Mutating a minibinder against a carrier domain-containing protein

Our target is a carrier domain-containing protein from Pseudomonadota, with this sequence: MDVFNAISRIIVDVLDEDELVVTPTTTADDAEDWDSIAQIQIIDAIEKEFAIKFNLPEIEQLNQAKDVGSTVDLIKCKLDARK

Our starting minibinder has this sequence: SPARAGETVEERERRMMRRMFTLLEIALRRLIEQGASEELLNLIRNALELMRKGEITLEQVREIVEIVLAAL

The predicted pose of the binder on its target:
């Protein structure tokens, strides 16, 4: 499974921003509507996509991730720990 | 969030209402898991019910969302 591509699709879908090009260095500042509400929805969509559940410390790590690349790394770590 | 190009005030309000509805559904699940008070859970359940009926204003929903975000 390509984690980056799945997360990129989720971000574009939640933000509903056709023109947003997602790269590993994309941040919330690169998008118009990536506020706390969108972040909560993105995290929920990630949980559903990967059939995982984040605890409160993990949600805080995701909220503090500086860019999409850091988010992808956190998701990969979560998925690897499941194995 | 800011208005989008070509969006009327009414369209923006419907979009914001939909975003807040989705947030409150997610928040209810998470707050149940966290063991939040029945008072808070019922605030959210009642807000969702009123939103489904169209019997609550965007301003009233915003106030509830602020309480909920502080609890998450």
């Amino acid at each position: 499974m390509d984690v980056f591509n799945a997360i990129s699709r989720i971000i574009v879908d939640v933000l509903d921003e056709d023109e947003l090009v997602v790269t590993p260095t994309t941040t919330a500042d690169d998008a118009e509507d990536w506020d706390s509400i969108a972040q909560i929805q993105i995290i929920d969509a990630i949980e559903k996509e990967f059939a995982i559940k984040f605890n409160l410390p993990e949600i805080e790590q995701l909220n503090q991730a500086k860019d999409v690349g850091s988010t992808v790394d956190l998701i990969k770590c979560k998925l690897d720990a499941r194995k | 969030s800011p208005a989008r190009a070509g969006e009327t005030v009414e369209e923006r309000e419907r979009r914001m209402m939909r975003r807040m509805f989705t947030l409150l559904e997610i928040a209810l699940r998470r707050l149940i898991e966290q063991g939040a008070s029945e008072e808070l859970l019922n605030l959210i359940r009642n807000a969702l019910e009123l939103m489904r009926k169209g019997e609550i204003t965007l301003e009233q929903v915003r106030e509830i969302v602020e309480i909920v975000l502080a609890a998450l």

Every structure and binding outcome here comes from a prediction model, and none has been measured.

We begin with R30V. In the starting design, our baseline, R30 sits on the binder's first helix and forms a salt bridge with target E47. In the R30V mutant, predicted recognition of the target is far poorer, and the binder can no longer be placed with confidence. Valine is short and uncharged, so losing the salt bridge is a likely cause.

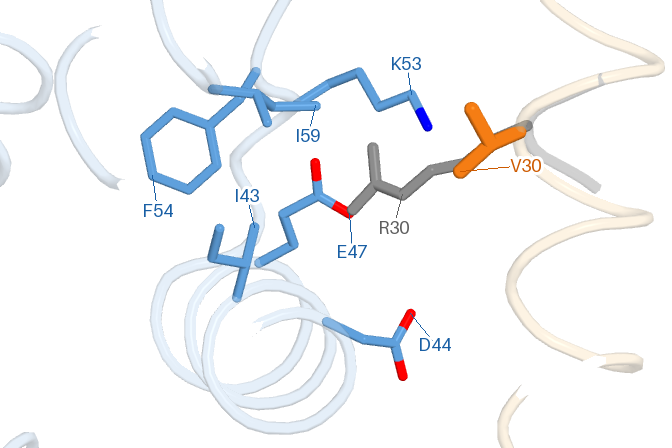
R30V is laid onto the baseline pose near target D44, E47 and K53, with the old side chain gray, the new one orange and target residues blue. Here and below, any dashes link polar atoms that lie close in one sampled model; the description keeps to bonds found in a majority of the models.

R15V changes another arginine on that helix, one that only grazes target D33. Modelled with the target, this mutant is seemingly a weaker binder, and its position is uncertain. So light a contact hardly explains the result, though the positive charge may help attract this acidic part of the target.

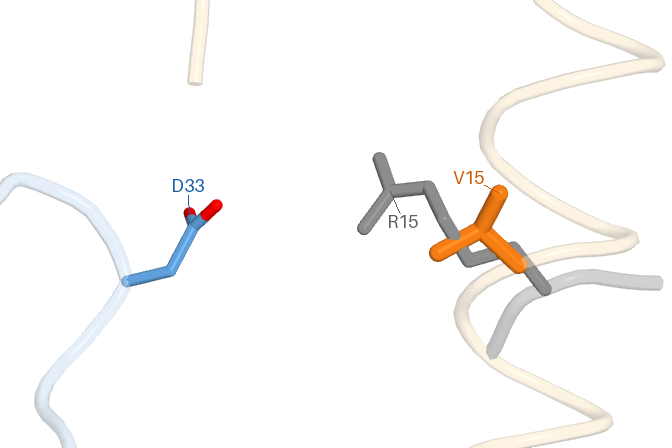
Binder mutation R15V is shown beside target D33.

Now take Q34R, farther along the first helix, where the glutamine just brushes target L56. Following Q34R, the complex is predicted to be more stable. The arginine rests against L56, probably because its longer chain offers more hydrocarbon surface to the leucine. We carry Q34R forward in the baseline.

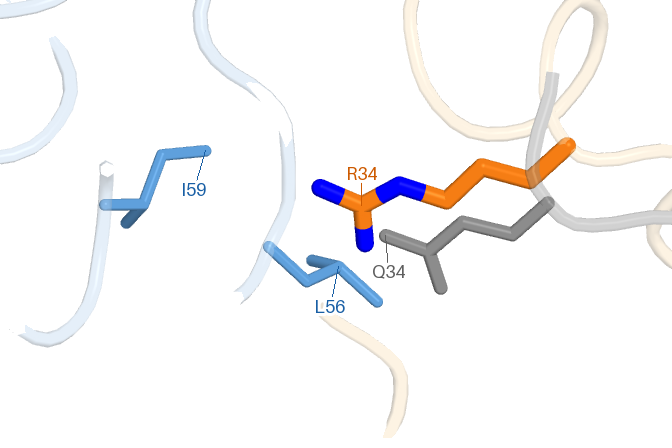
Binder mutation Q34R appears with target L56 and I59.

M20L replaces a first-helix methionine that lies against target I37. In this mutant, computed recognition of the target is poorer. The leucine scarcely reaches I37. Both side chains are hydrophobic, so the difference is probably one of shape, with the longer, more flexible methionine spanning a gap that leucine cannot.

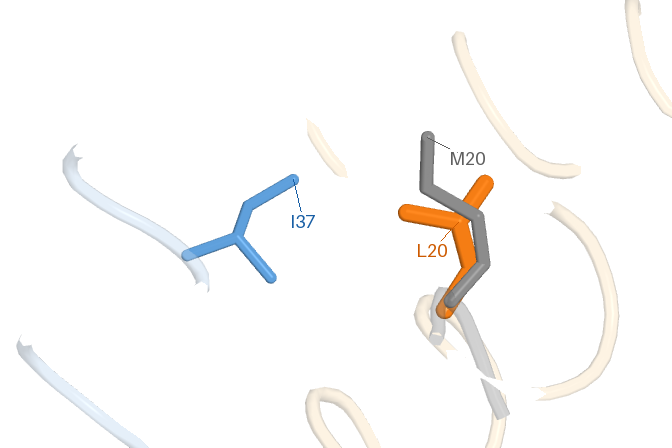
Here is binder mutation M20L next to target I37.

With R34F, we exchange the binder arginine resting on target L56 for an aromatic ring. The modelled mutant appears to bind more weakly than the baseline. Phenylalanine still sits against L56, so that contact alone does not account for the preference. Arginine's charged tip may be better suited to the edge of an interface with an acidic target.

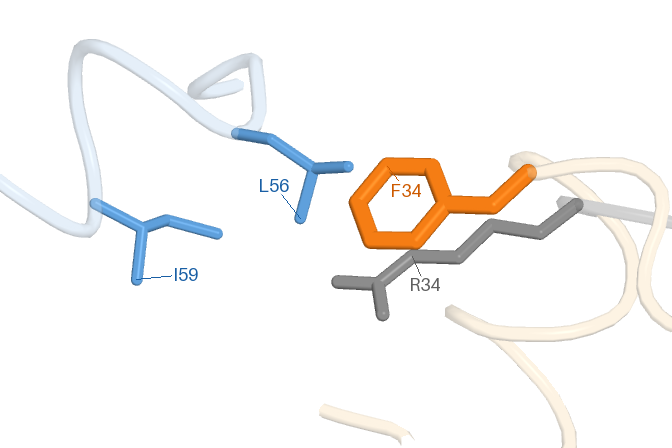
Binder mutation R34F is drawn with target L56 and I59.

R4N takes us to the binder's opening loop. There, R4 makes hydrogen bonds to the backbone of target L15 and D16, and salt bridges with D16 and D33. Following R4N, the predicted complex is less stable. Asparagine keeps only a faint touch on D33, presumably because it has neither the reach nor the charge to hold these acidic loops.

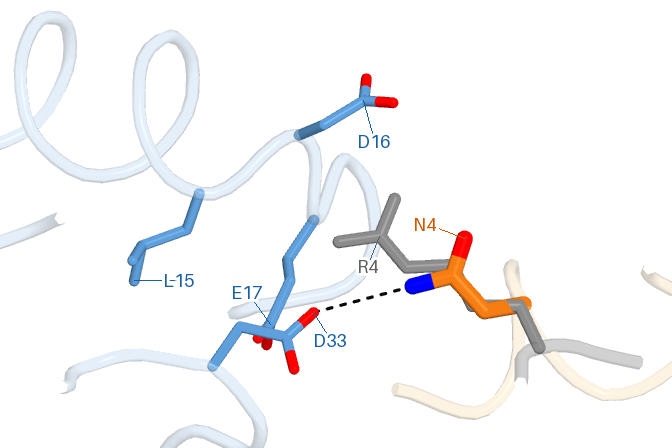
Binder mutation R4N is seen among target L15, D16, E17 and D33.

Back on the first helix, R29Y replaces an arginine that pairs with target D44 but also lies near the positive charge of target K48. In the R29Y mutant, recognition is predicted to be far poorer. Tyrosine only skims target D44, E47 and K53. The salt bridge apparently matters much more than any relief from repulsion.

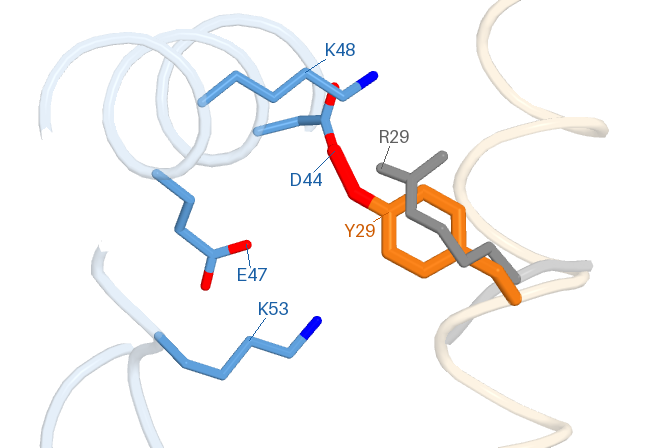
Target D44, E47, K48 and K53 are drawn around binder mutation R29Y.

R34A trims the binder arginine that lies on target L56 down to a methyl group. Modelled in the complex, this mutant looks like a weaker binder. Alanine makes no lasting contact with the target. Taken with glutamine and phenylalanine, it suggests that this position benefits from length and positive charge together.

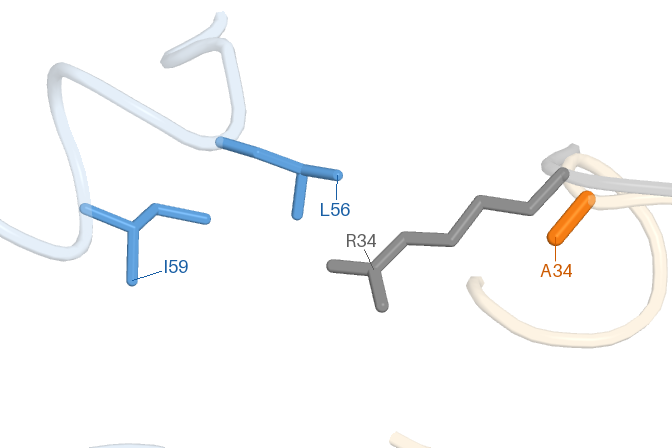
Binder mutation R34A is shown with target L56 and I59.

R30Q puts a neutral, polar side chain in place of the binder arginine paired with target E47. Following this mutation, the complex is expected to be far less stable, and no reliable pose emerges. Glutamine can form hydrogen bonds, but polarity alone seems a poor substitute for a long, charged side chain.

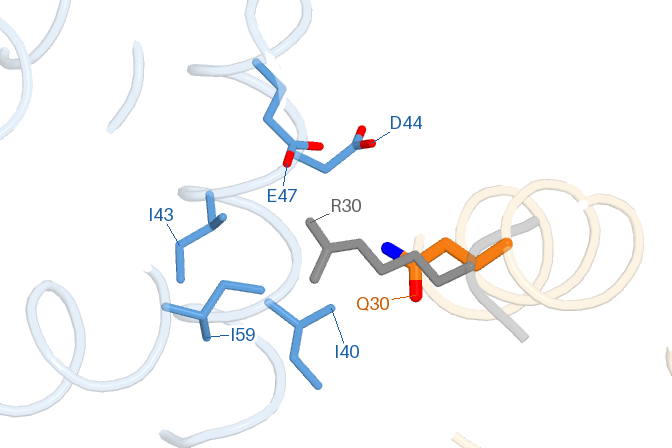
Binder mutation R30Q appears near target I43, D44 and E47.

Next is L23F, on the first helix, where the leucine nestles against target I37 and I40. In the L23F mutant, predicted recognition of the target is far better. Phenylalanine meets the same isoleucines, and its broad ring probably covers them more fully. Elsewhere, binder R4 gains a salt bridge with target E32, and V65 and L69 on the binder's third helix settle against target I37 and S36 respectively, while binder R34 loses its hold on L56. The binder may therefore be seated a little differently. Our baseline becomes L23F/Q34R.

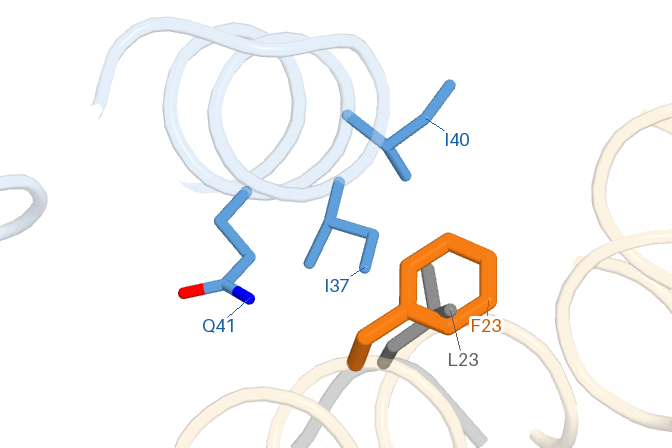
Here is binder mutation L23F with target I37, I40 and Q41.

L72W changes the binder's C-terminal residue, a loop leucine in contact with target I40. The modelled mutant is seemingly a much weaker binder. Tryptophan still lies against I40, but binder R30 loses a salt bridge that it makes with target D44 in this baseline. The bulky ring may disturb the fit beyond its own site.

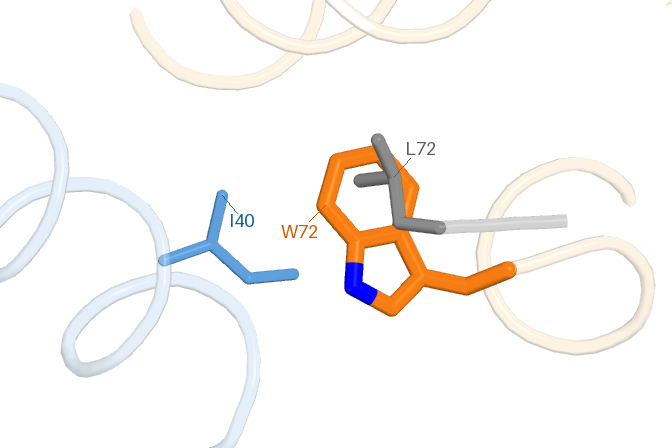
Binder mutation L72W is drawn beside target I40.

E13D shortens an acidic residue on the first helix that has no consistent contact with the target. Following E13D, the complex is predicted to be about equally stable. Aspartate also stays clear of the target. Binder R19 and L69 pick up contact with target I37 as V65 lets go of it, with no evident net effect, and we keep the baseline.

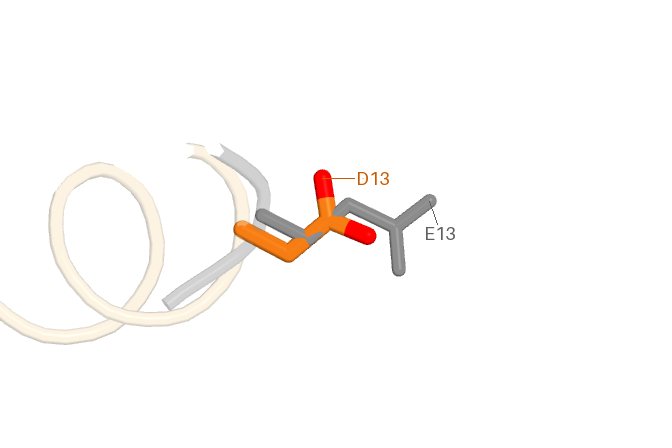
Binder mutation E13D is shown with no target residue close enough to draw.

V9E adds a negative charge early in the first helix, where valine has no regular partner on the target. In this mutant, computed recognition is essentially intact. Glutamate finds no partner either, which probably explains the tolerance. Once again binder R19 and L69 take over from V65 at target I37. We do not carry the mutation forward.

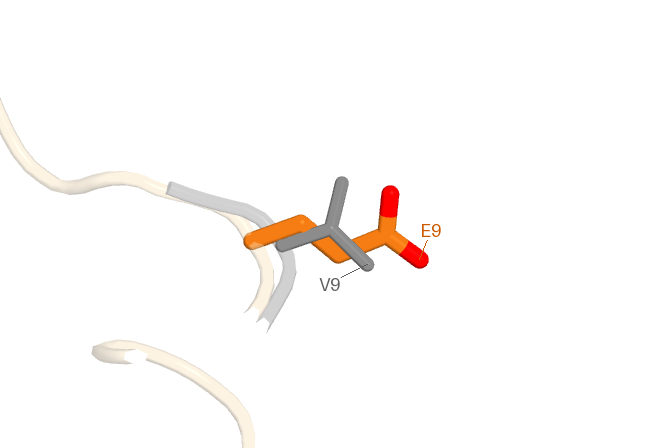
Binder mutation V9E appears alone, with the target too distant to draw.

L72M returns us to the binder's terminal leucine and its contact with target I40. Modelled with the target, this mutant seems no different as a binder. Methionine maintains the I40 contact, so a flexible hydrophobic chain of similar size apparently fits where tryptophan is disruptive. The baseline keeps its leucine.

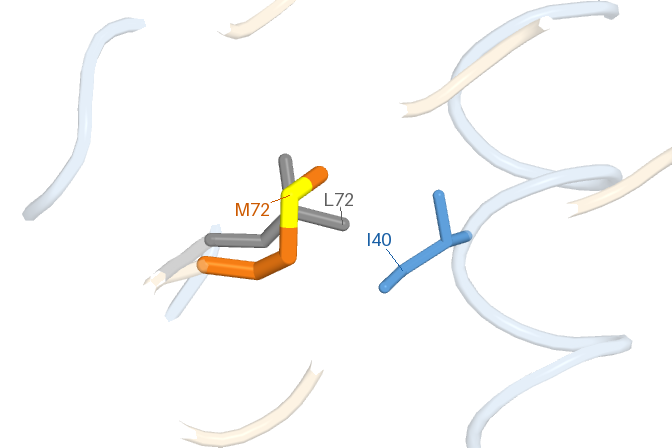
Here is binder mutation L72M next to target I40.

On the third helix, L69Y replaces the leucine that leans on target S36. Following L69Y, the predicted complex is far less stable. Tyrosine touches both S36 and I40, but binder L72 loses its own contact with I40. Binder R30 is also no longer near the like charge of target K53, which evidently does not compensate. The larger ring may be crowding out its neighbour.

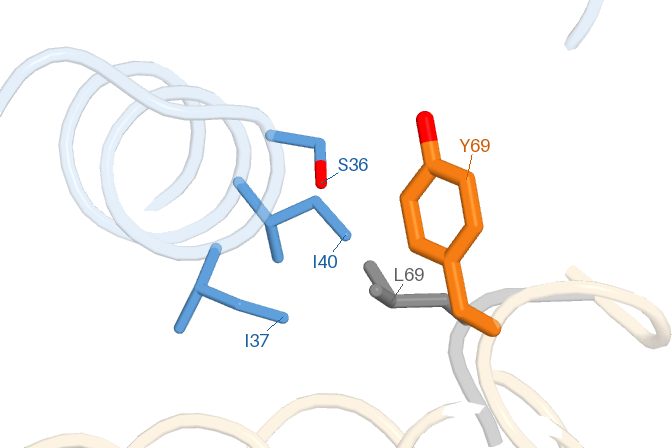
Binder mutation L69Y is seen with target S36, I37 and I40.

A3P puts proline into the opening loop, at an alanine with no persistent target contact. In the A3P mutant, recognition is predicted to be about the same. Proline does not engage the target either, and the loop seems to accept its stiffness. Binder R34 regains target L56, and R19 and L69 replace V65 against target I37, but the baseline stays as it is.

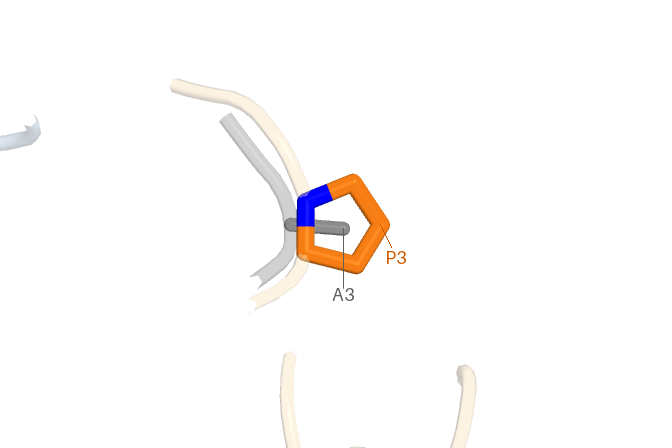
Binder mutation A3P is shown without target residues, as none lies near enough.

We now see R4N on the current baseline, where binder R4 forms salt bridges with target D16, E32 and D33 and hydrogen bonds to the backbone of L15 and D16. The modelled mutant again appears to be a weaker binder. Asparagine retains only a hydrogen bond to the D16 backbone, and binder S1 loses its hydrogen bond to target D33. Both backgrounds suggest that arginine anchors this loop.

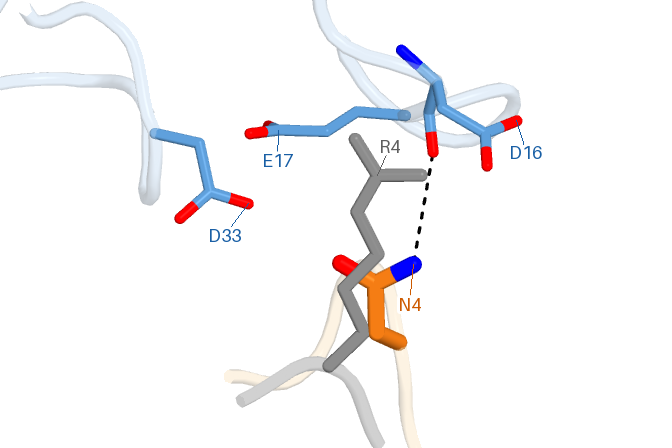
R4N is shown near target D16, E17 and D33, with the old binder laid onto the new pose.

R30N changes the binder arginine that now pairs with both target D44 and E47, close to the positive charge of target K53. Following R30N, the complex is computed to be less stable. Asparagine makes neither salt bridge and merely brushes K53. As with valine and glutamine, the likely cost is the loss of charge and reach.

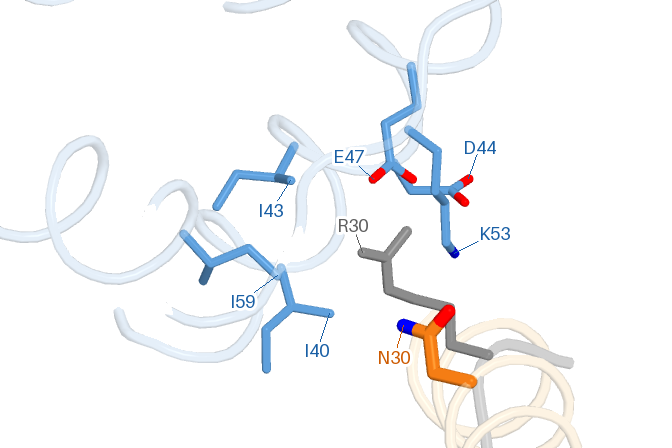
Binder mutation R30N appears among target D44, E47 and K53.

F23Y adds a hydroxyl to the binder ring that covers target I37 and I40. In this mutant, predicted recognition of the target is far poorer. Tyrosine still meets both isoleucines, and binder R30 and R34 even gain contact with target I40 and L56 respectively, so the contacts do not explain the drop. One possibility is the cost of burying a polar hydroxyl against a hydrophobic surface.

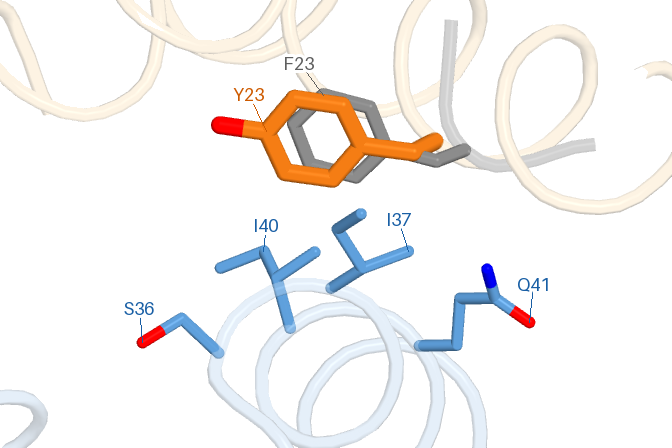
Binder mutation F23Y is drawn with target S36, I37, I40 and Q41.

The best design overall is L23F/Q34R, which is predicted to bind far better than the start and has this sequence: SPARAGETVEERERRMMRRMFTFLEIALRRLIERGASEELLNLIRNALELMRKGEITLEQVREIVEIVLAAL

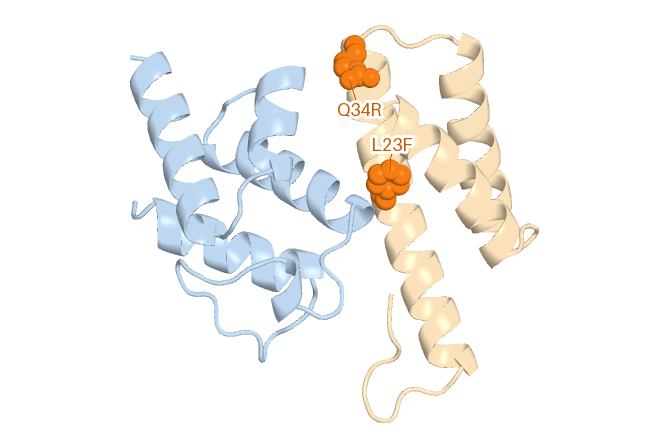
The whole final complex has the target in pale blue and the binder in pale orange, with the side chains changed by L23F/Q34R as orange spheres.

So what does this target want from a binder? The predictions favor a closely fitted hydrophobic cover for target I37 and I40. Phenylalanine at binder position 23 brings the largest gain, and methionine does better than leucine at 20. Around them, medium-sized hydrophobic side chains are preferred, with leucine at 69 and either leucine or methionine at 72.

They also favor long, positive side chains facing the target's acids. Binder R4 holds the loops carrying target D16, E32 and D33, binder R15 pairs with D33 in the final complex, and binder R29 and R30 between them engage target D44 and E47. Arginine is also the best residue tried at 34, although its contact with target L56 comes and goes once F23 is present.

The changes to avoid, on these predictions, are neutral replacements for those arginines, a hydroxyl on the ring at 23, and large aromatics at 69 or 72. Binder positions 3, 9 and 13 have no steady part in the interface, and they accept the mutations tried with little change in predicted binding.